Engineer: The target is UPF0346 protein AMD00_10415, from Bacillales: MNQSFYSYVQTFRGGGKNDEKSMFAEAAFHDHSFPKQSTDFHILSRYIEEKVDEEMSARVFDELWYLYELKYN

The starting antibody Fv, with heavy and light chains each numbered sequentially, is: VH: QVQLQQSGAEVKKPGESLKISCEASGYDFNSSFIGWVRQMPGKGLEWMGIIYPGDSETRYSPPFQGQVTITADRSITTAYLEWSSLKASDTAMYYCARHDFEQPFKGLDPWGQGTLVTVSS VL: DIQMTQSPDSLAVSLGERATINCESSQTLLNSARNKNYLAWYQQKPGQPPKLLISWGSTRESGVPDRFSGSGSGTSFTLTISSLQAEDVAVYYCQQTLSTIATFGQGTRLEIK

Here is the predicted structure of the unmutated complex.
């Protein structure tokens, strides 16, 4: 499967303001600099750490990444 | 408190099917992962595979792909490991273990008590 | 798959002495952005399931005595028991936690000399 992490994350949009994964997805959608083609954990993890966005926290990223890897790796 | 209770020991013959269980309690079953680990007599730990009960997605280590099936039943908070046709080489202790959805890189805690499966003619 | 290799396979150490167990991975386990290594250590005593000792390469789990420490980074890791006690007789395993295929090392049997 050749789905990027960004594409997977977008499937979480529309969940509401109390859903942290949905909020992450919305923030990523509006982030024009997000690495949309990447499937690389280290590239994405570094991006999240350097971005320092409260709605794209490292903790929520880890949850989404683990689900992504489980499904597509 | 978080607990994993496994089904009891099994004595089987080659060719028979078997399904062993791992019942979870004390946490939100849909929000954690359950992994299965084999330990053959006198040998080390082998990662078999993992399930996310929230959506039933699974991933197997290559030696176990197609050899076993991992499933979960959310209504009774139980994960399963199943063989359609046991071999003598399946004789081992089988553990289930959990890791926290929010800290998936932390490691496995807790572990079930183990289910001894003996397969002999 | 990430391969994990432990050394030695077995080790005998006198009471009160230092025990050192090594673990090597075929790929880096370091997330350099976070300075975290995705490596766990387990203790398994006879007749018991494994017990998580160390997370993220160096973080002791609750209830684990401070004589246990984890160190190393990247591809090379060490579990150290600074003053061996009788109850430390066990098999010790490392595990990489970076992948959902979370492979273990082959184990190191620790005994009292």
């Amino acid at each position: 499967m050749n789905q990027s992490f960004y594409s997977y994350v977008q499937t979480f949009r529309g969940g509401g303001k109390n859903d942290e994964k949905s909020m992450f997805a919305e923030a990523a959608f509006h982030d024009h600099s997000f690495p949309k083609q990447s499937t690389d954990f280290h590239i994405l993890s570094r991006y999240i750490e350097e971005k320092v966005d409260e709605e794209m926290s490292a903790r929520v990223f880890d949850e989404l990444w683990y689900l992504y890897e489980l499904k597509y790796n | 408190q978080v607990q994993l209770q496994q089904s009891g020991a099994e004595v089987k013959k080659p060719g028979e099917s078997l399904k062993i269980s791992c019942e979870a309690s004390g946490y939100d079953f849909n929000s954690s992962f359950i992994g299965w680990v084999r330990q053959m007599p006198g040998k080390g730990l082998e990662w078999m595979g993992i399930i996310y009960p929230g959506d039933s997605e699974t991933r197997y280590s290559p030696p176990f792909q197609g050899q076993v099936t991992i499933t979960a039943d959310r209504s009774i908070t139980t994960a399963y490991l199943e063989w359609s046709s046991l071999k003598a080489s399946d004789t081992a202790m089988y553990y289930c273990a959990r890791h926290d959805f929010e800290q998936p890189f932390k490691g496995l805690d807790p572990w079930g008590q183990g289910t001894l499966v003996t397969v002999s003619s | 798959d990430i391969q994990m290799t432990q050394s030695p396979d077995s080790l005998a150490v006198s009471l009160g002495e230092r025990a050192t167990i090594n673990c090597e991975s075929s790929q880096t386990l370091l997330n350099s952005a976070r300075n975290k290594n995705y490596l766990a250590w387990y203790q398994q005593k006879p007749g018991q399931p494994p017990k998580l000792l160390i997370s993220w390469g160096s973080t002791r789990e609750s209830g684990v005595p401070d004589r246990f420490s984890g160190s190393g980074s990247g591809t090379s890791f060490t579990l150290t028991i600074s003053s061996l006690q009788a109850e430390d007789v066990a098999v010790y395993y490392c595990q990489q936690t970076l992948s959902t295929i979370a492979t273990f090392g082959q184990g190191t049997r620790l005994e009292i000399k």

Analyst: Every structure here is computed, and each verdict on binding is read from those models rather than measured.

Engineer: What does light L30->N, in CDR-L1, do?

Analyst: Predicted binding is essentially unchanged. Leucine only grazes target H42, and asparagine does the same, so trading a hydrophobic side chain for a polar one seems to matter little here. The starting design remains the parent sequence.

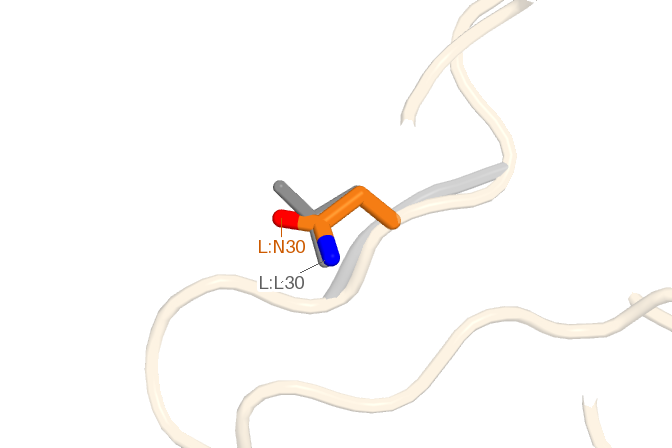
Light L30->N, with no target residue near enough to draw; close-ups show the old side chain in gray, the new one in orange and target residues in blue. Dashes in these pictures mark polar contacts in a single prediction; some don't hold up in repeat predictions, and the text doesn't count them.

Engineer: How does light T100->Y, in CDR-L3, fare?

Analyst: It is predicted to weaken binding greatly. The threonine nestles against target Y66, E69 and L70, and its backbone hydrogen-bonds to E69. The mutant has no reliable modelled pose, so its contacts are unknown, but a tyrosine ring may be too large for that space.

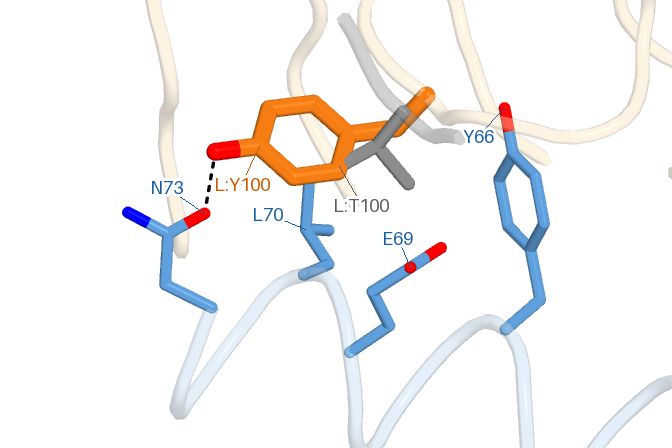
Light T100->Y with target Y66, E69, L70 and N73.

Engineer: And heavy I50->D, in CDR-H2?

Analyst: Binding is predicted to weaken sharply. Isoleucine gives target Y66 a nonpolar surface to rest against, whereas with aspartate the complex cannot be modelled with confidence. Burying a charge beside an aromatic ring means stripping away its water, which probably accounts for the loss.

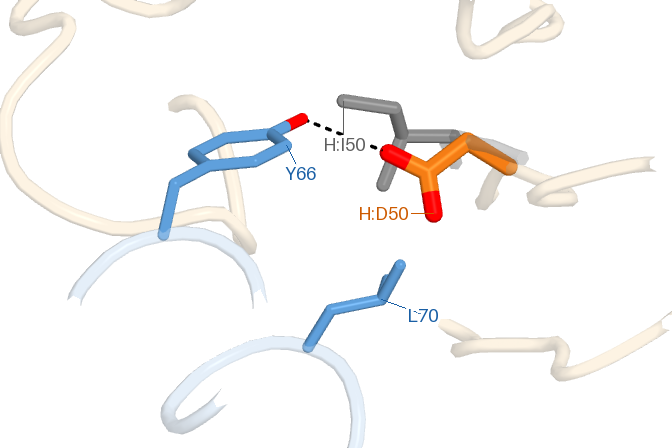
Heavy I50->D with target Y66 and L70.

Engineer: What about heavy T58->I together with light Y38->F?

Analyst: The pair is predicted to weaken binding. Heavy position 58 only brushes target L70 with either side chain, and the ring at light 38 lies against target F41 with or without its hydroxyl. These contacts don't explain the decline, and neither substitution can be singled out.

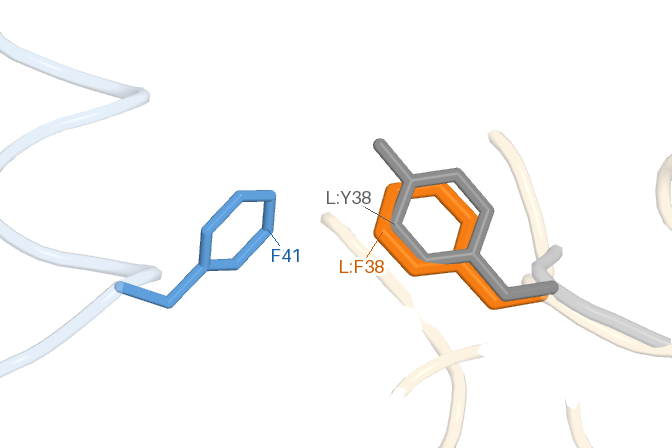
Light Y38->F with target F41.

Engineer: Suppose heavy F101->Y, in CDR-H3, is combined with light T100->F.

Analyst: That is also predicted to weaken binding. In the parent sequence, heavy F101 lies against target K21, E63 and L67, and light T100 against Y66, E69 and L70. The mutant's placement is too uncertain to read. A ring at light 100 is a plausible culprit, given the earlier tyrosine, but the heavy substitution could contribute.

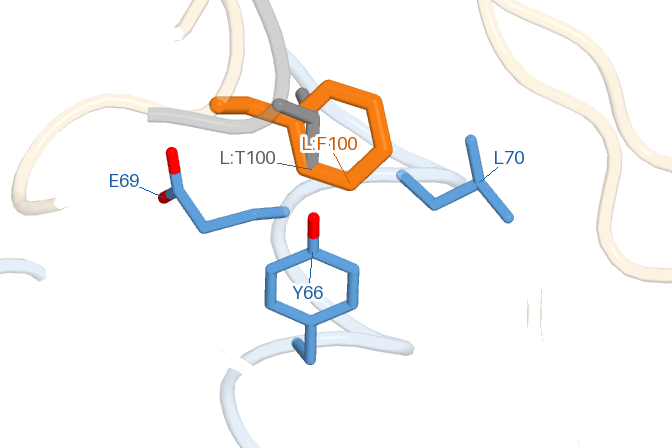
Light T100->F with target Y66, E69 and L70.

Engineer: What happens with heavy Y52->M, in CDR-H2?

Analyst: Predicted binding stays about level. Tyrosine covers target L67 and L70, while methionine scarcely reaches them, and the salt bridge from heavy E57 to target K71 disappears too. These contacts appear to be dispensable, but nothing is gained, so the tyrosine stays.

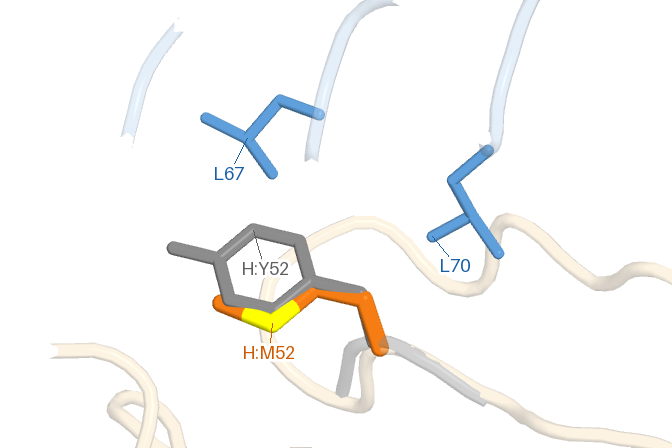
Heavy Y52->M with target L67 and L70.

Engineer: And light L30->M?

Analyst: It makes no real difference to predicted binding. Methionine is longer and more flexible than leucine, yet it still only skims target H42.

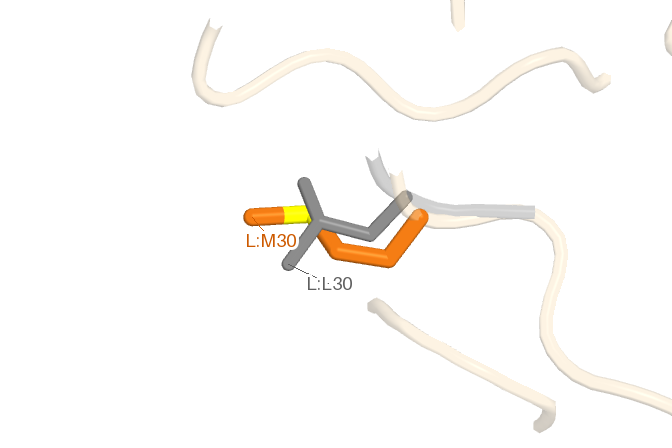
Light L30->M, with no target residue near enough to draw.

Engineer: What comes of heavy R59->F, in CDR-H2?

Analyst: This substitution is predicted to weaken binding severely. The arginine forms a salt bridge with target E69, lies along N73 and hydrogen-bonds to both its side chain and its backbone. Phenylalanine has neither the charge nor the hydrogen-bond donors for that job, which likely explains why no dependable pose emerges.

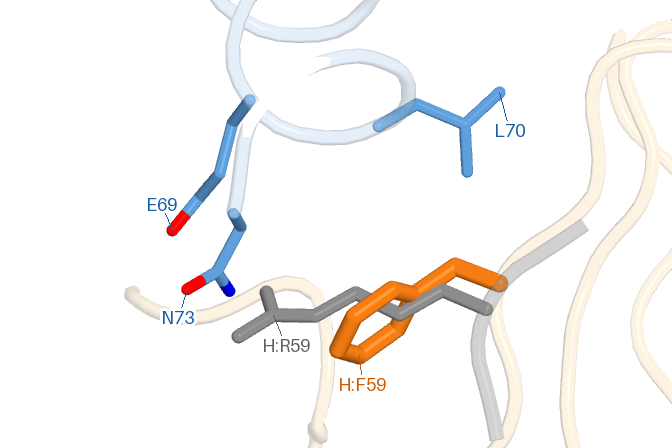
Heavy R59->F with target E69, L70 and N73.

Engineer: How about heavy F101->S?

Analyst: It is predicted to strengthen binding. Phenylalanine lies against target K21, E63 and L67; serine gives up K21 and L67 but stays against E63 and hydrogen-bonds to it. A small hydroxyl probably suits that carboxylate better than a nonpolar ring does. The gain comes even though heavy E102 now sits near the like-charged target E20. This mutant becomes the parent sequence.

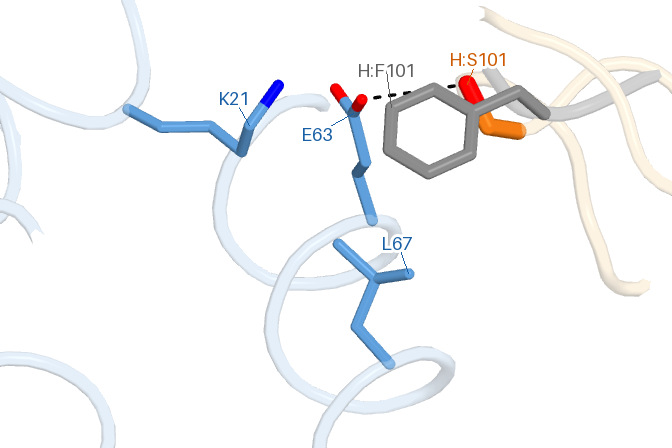
Heavy F101->S with target K21, E63 and L67.

Engineer: On that background, what does light R34->F, in CDR-L1, do?

Analyst: Binding is predicted to hold roughly steady. Arginine makes salt bridges with target E49 and D62 and a hydrogen bond to the backbone of A58. Phenylalanine loses these but settles among target S45, I48, E49, A58 and F61, while light A33 gains contact with S45. Broad packing seems to make up for the lost polar bonds. The parent sequence keeps arginine.

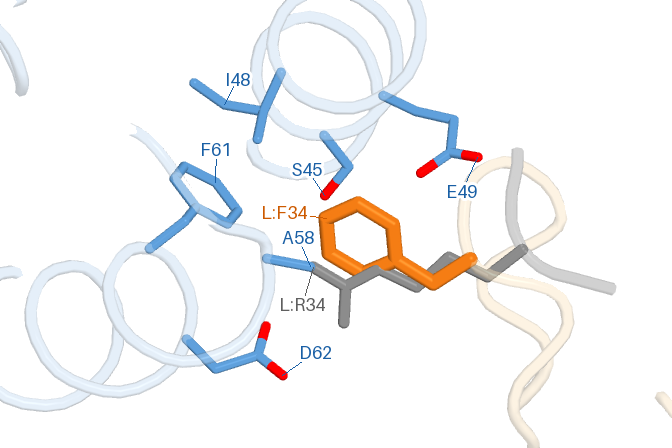
Light R34->F with target S45, I48, E49, A58, F61 and D62.

Engineer: And heavy P104->Y, in CDR-H3?

Analyst: The prediction is for much weaker binding. Proline fits against target D62 and Y66. Tyrosine instead meets E63 and hydrogen-bonds to it, and light R34 loses its bond to the target A58 backbone. The new hydrogen bond apparently cannot replace proline's compact fit, or perhaps its hold on the loop's shape.

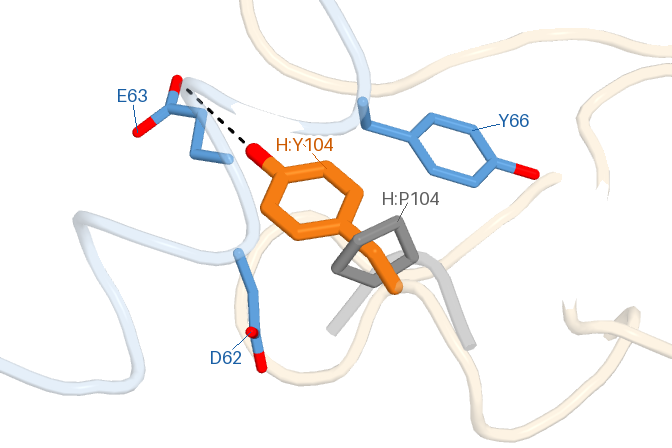
Heavy P104->Y with target D62, E63 and Y66.

Engineer: What about heavy H99->P with heavy S101->F, both in CDR-H3?

Analyst: Together they are predicted to weaken binding substantially. Histidine touches and hydrogen-bonds to target Y66, which proline hardly reaches. The restored phenylalanine loses serine's bond to target E63 and finds no consistent partner, and heavy E102 loses its salt bridge with target R59. Undoing the serine probably costs something, and proline may distort the loop, but their shares cannot be separated.

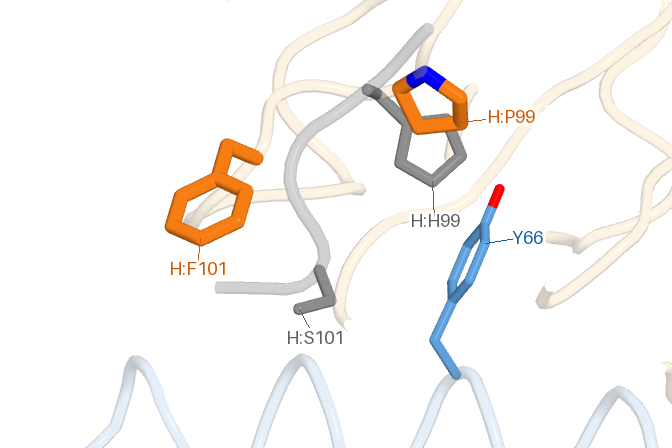
Heavy S101->F and H99->P with target Y66, the old binder laid onto the new pose.

Engineer: How does light R34->L turn out?

Analyst: It is predicted to weaken binding by a wide margin. Arginine's salt bridges with target E49 and D62 and its bond to the A58 backbone give way to simple contact with A58, and light S32 loses its hydrogen bond to target R46. Being hydrophobic is evidently not enough: leucine seems to sacrifice the polar bonds without covering the surface that phenylalanine does.

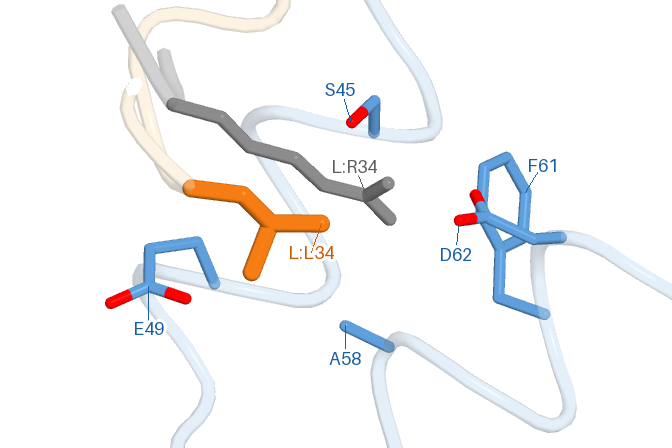
Light R34->L with target S45, E49, A58, F61 and D62.

Engineer: And heavy F33->L, in CDR-H1, with heavy E102->R, in CDR-H3?

Analyst: This combination is predicted to strengthen binding. Phenylalanine spans target Y66, L67 and L70, whereas leucine keeps only Y66, and heavy I50 slips away from that ring. At heavy 102, glutamate has a salt bridge with target R59 but sits near target E20; arginine only brushes target R59 and E63. Reversing the charge near acidic residues may help, though the thinner contacts don't explain the gain and neither substitution can claim it alone. Both pass into the parent sequence.

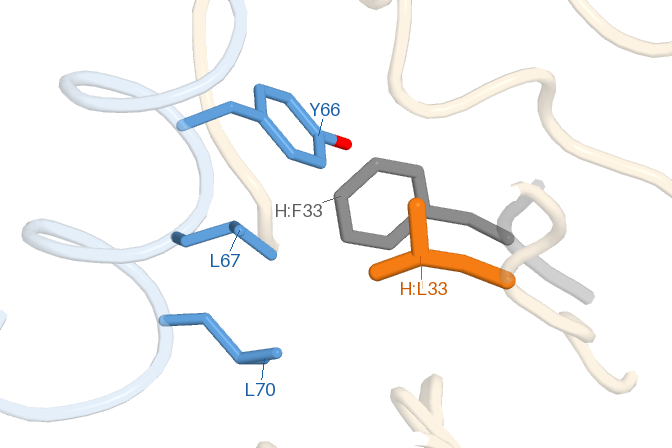
Heavy F33->L with target Y66, L67 and L70.

Engineer: What does light L30->S do from there?

Analyst: It leaves predicted binding about where it is. Serine, like leucine, is only at the fringe of target H42, and light N31 loses contact with target F41 at no clear cost. The parent sequence stands.

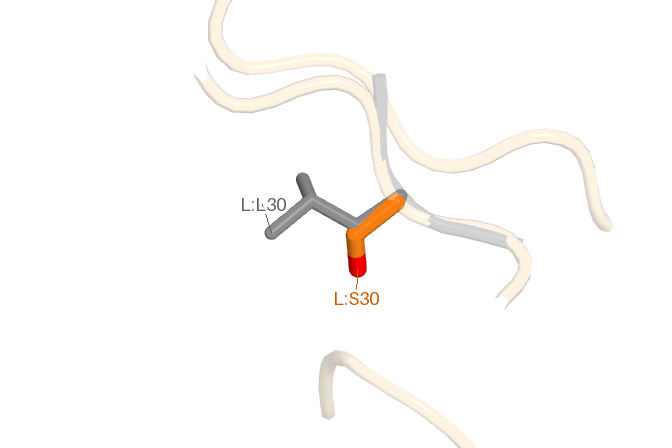
Light L30->S, with no target residue near enough to draw.

Engineer: What about heavy P104->I with light R34->H?

Analyst: Binding is predicted to weaken drastically. Isoleucine keeps proline's contact with target Y66 but trades D62 for E63 and L67. Histidine still touches target A58 and hydrogen-bonds to D62, but lacks arginine's salt bridges. Elsewhere, heavy R59 exchanges its salt bridge with target E69 for a bond to that residue's backbone, and heavy H99 loses its hydrogen bond to target Y66. Despite a few added contacts, the interface seems widely disturbed, and either substitution could be responsible.

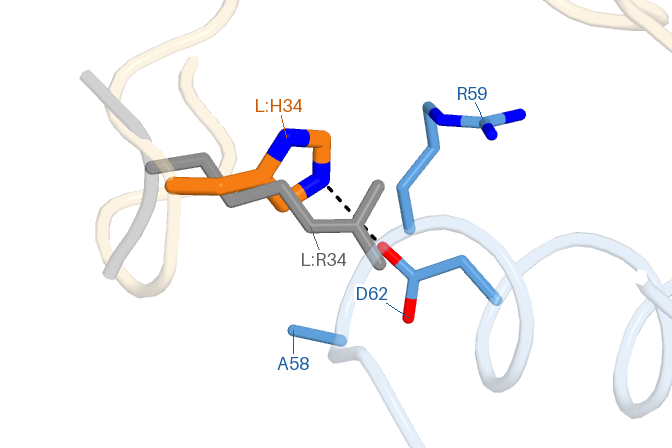
Light R34->H with target A58, R59 and D62, the old binder laid onto the new pose.

Engineer: And heavy H99->I?

Analyst: That is predicted to strengthen binding. Histidine both touches and hydrogen-bonds to target Y66. Isoleucine keeps only the nonpolar contact, and heavy I50 returns to the same ring. This suggests that a snug hydrophobic surround for Y66 is worth more than the hydrogen bond. The substitution joins the parent sequence.

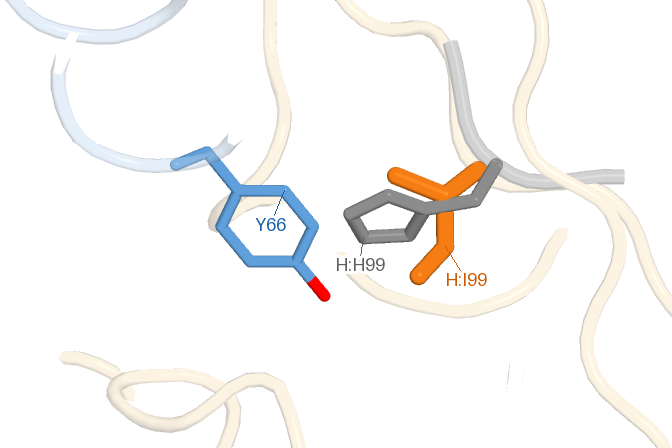
Heavy H99->I with target Y66.

Engineer: How does light L30->V with light T100->A compare?

Analyst: The mutant is predicted to weaken binding. Valine grazes target H42 just as leucine does. Alanine falls short of target Y66, E69 and L70, and threonine's backbone bond to E69 is gone. Heavy I99 also loses target Y66, light S32 its bond to target R46, and heavy R59 its salt bridge with E69, binding that backbone instead. Alanine is the likelier cause, since light 30 tolerates other substitutions, but the pair does not prove it.

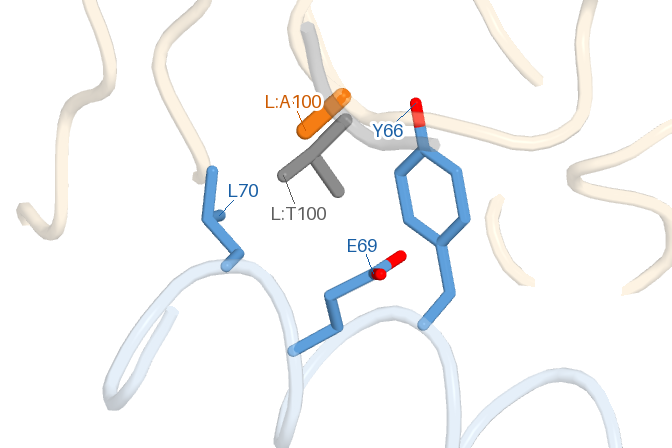
Light T100->A with target Y66, E69 and L70.

Engineer: Which design comes out best overall?

Analyst: The one carrying heavy F33->L, H99->I, F101->S and E102->R, with the light chain unchanged. It is predicted to bind far more strongly than the start, and its interface is modelled with confidence: VH: QVQLQQSGAEVKKPGESLKISCEASGYDFNSSLIGWVRQMPGKGLEWMGIIYPGDSETRYSPPFQGQVTITADRSITTAYLEWSSLKASDTAMYYCARIDSRQPFKGLDPWGQGTLVTVSS VL: DIQMTQSPDSLAVSLGERATINCESSQTLLNSARNKNYLAWYQQKPGQPPKLLISWGSTRESGVPDRFSGSGSGTSFTLTISSLQAEDVAVYYCQQTLSTIATFGQGTRLEIK

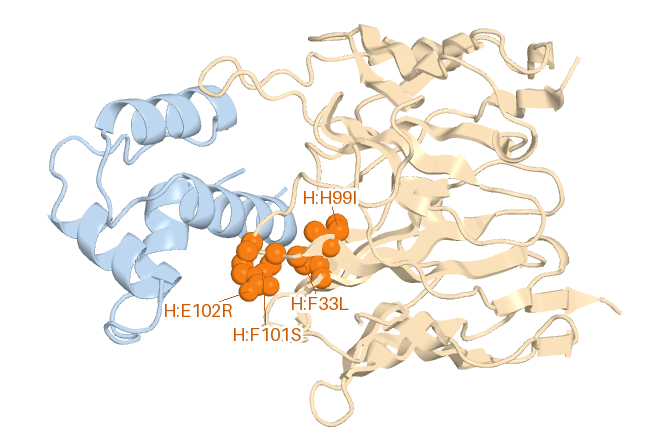
The whole final complex, with the target pale blue, the binder pale orange and the side chains that differ from the start as orange spheres.

Engineer: So what does this target want from a binder?

Analyst: The predictions favor a close, largely nonpolar enclosure for target Y66, built from heavy L33, I50, I99, P104 and F105 and light T100. They disfavor aspartate at heavy 50 and tyrosine in place of heavy P104. At light 100, threonine appears to be a good size, since mutants carrying either a ring or alanine fare worse.

Around that core, they favor matched polar partners: arginine at heavy 59, rather than phenylalanine, for target E69 and N73, and a small hydroxyl at heavy 101 for target E63. Light 34 does well with arginine to bridge target E49 and D62, or with a phenylalanine broad enough to reach I48 and F61, but poorly with leucine. Heavy L33 and R102 are supported only as a pair.

Target F41 is covered by heavy F105 and light N31, Y38 and L98, though none of those is tested alone. Light 30 accepts varied side chains and heavy 52 accepts methionine, without predicted gain in either case.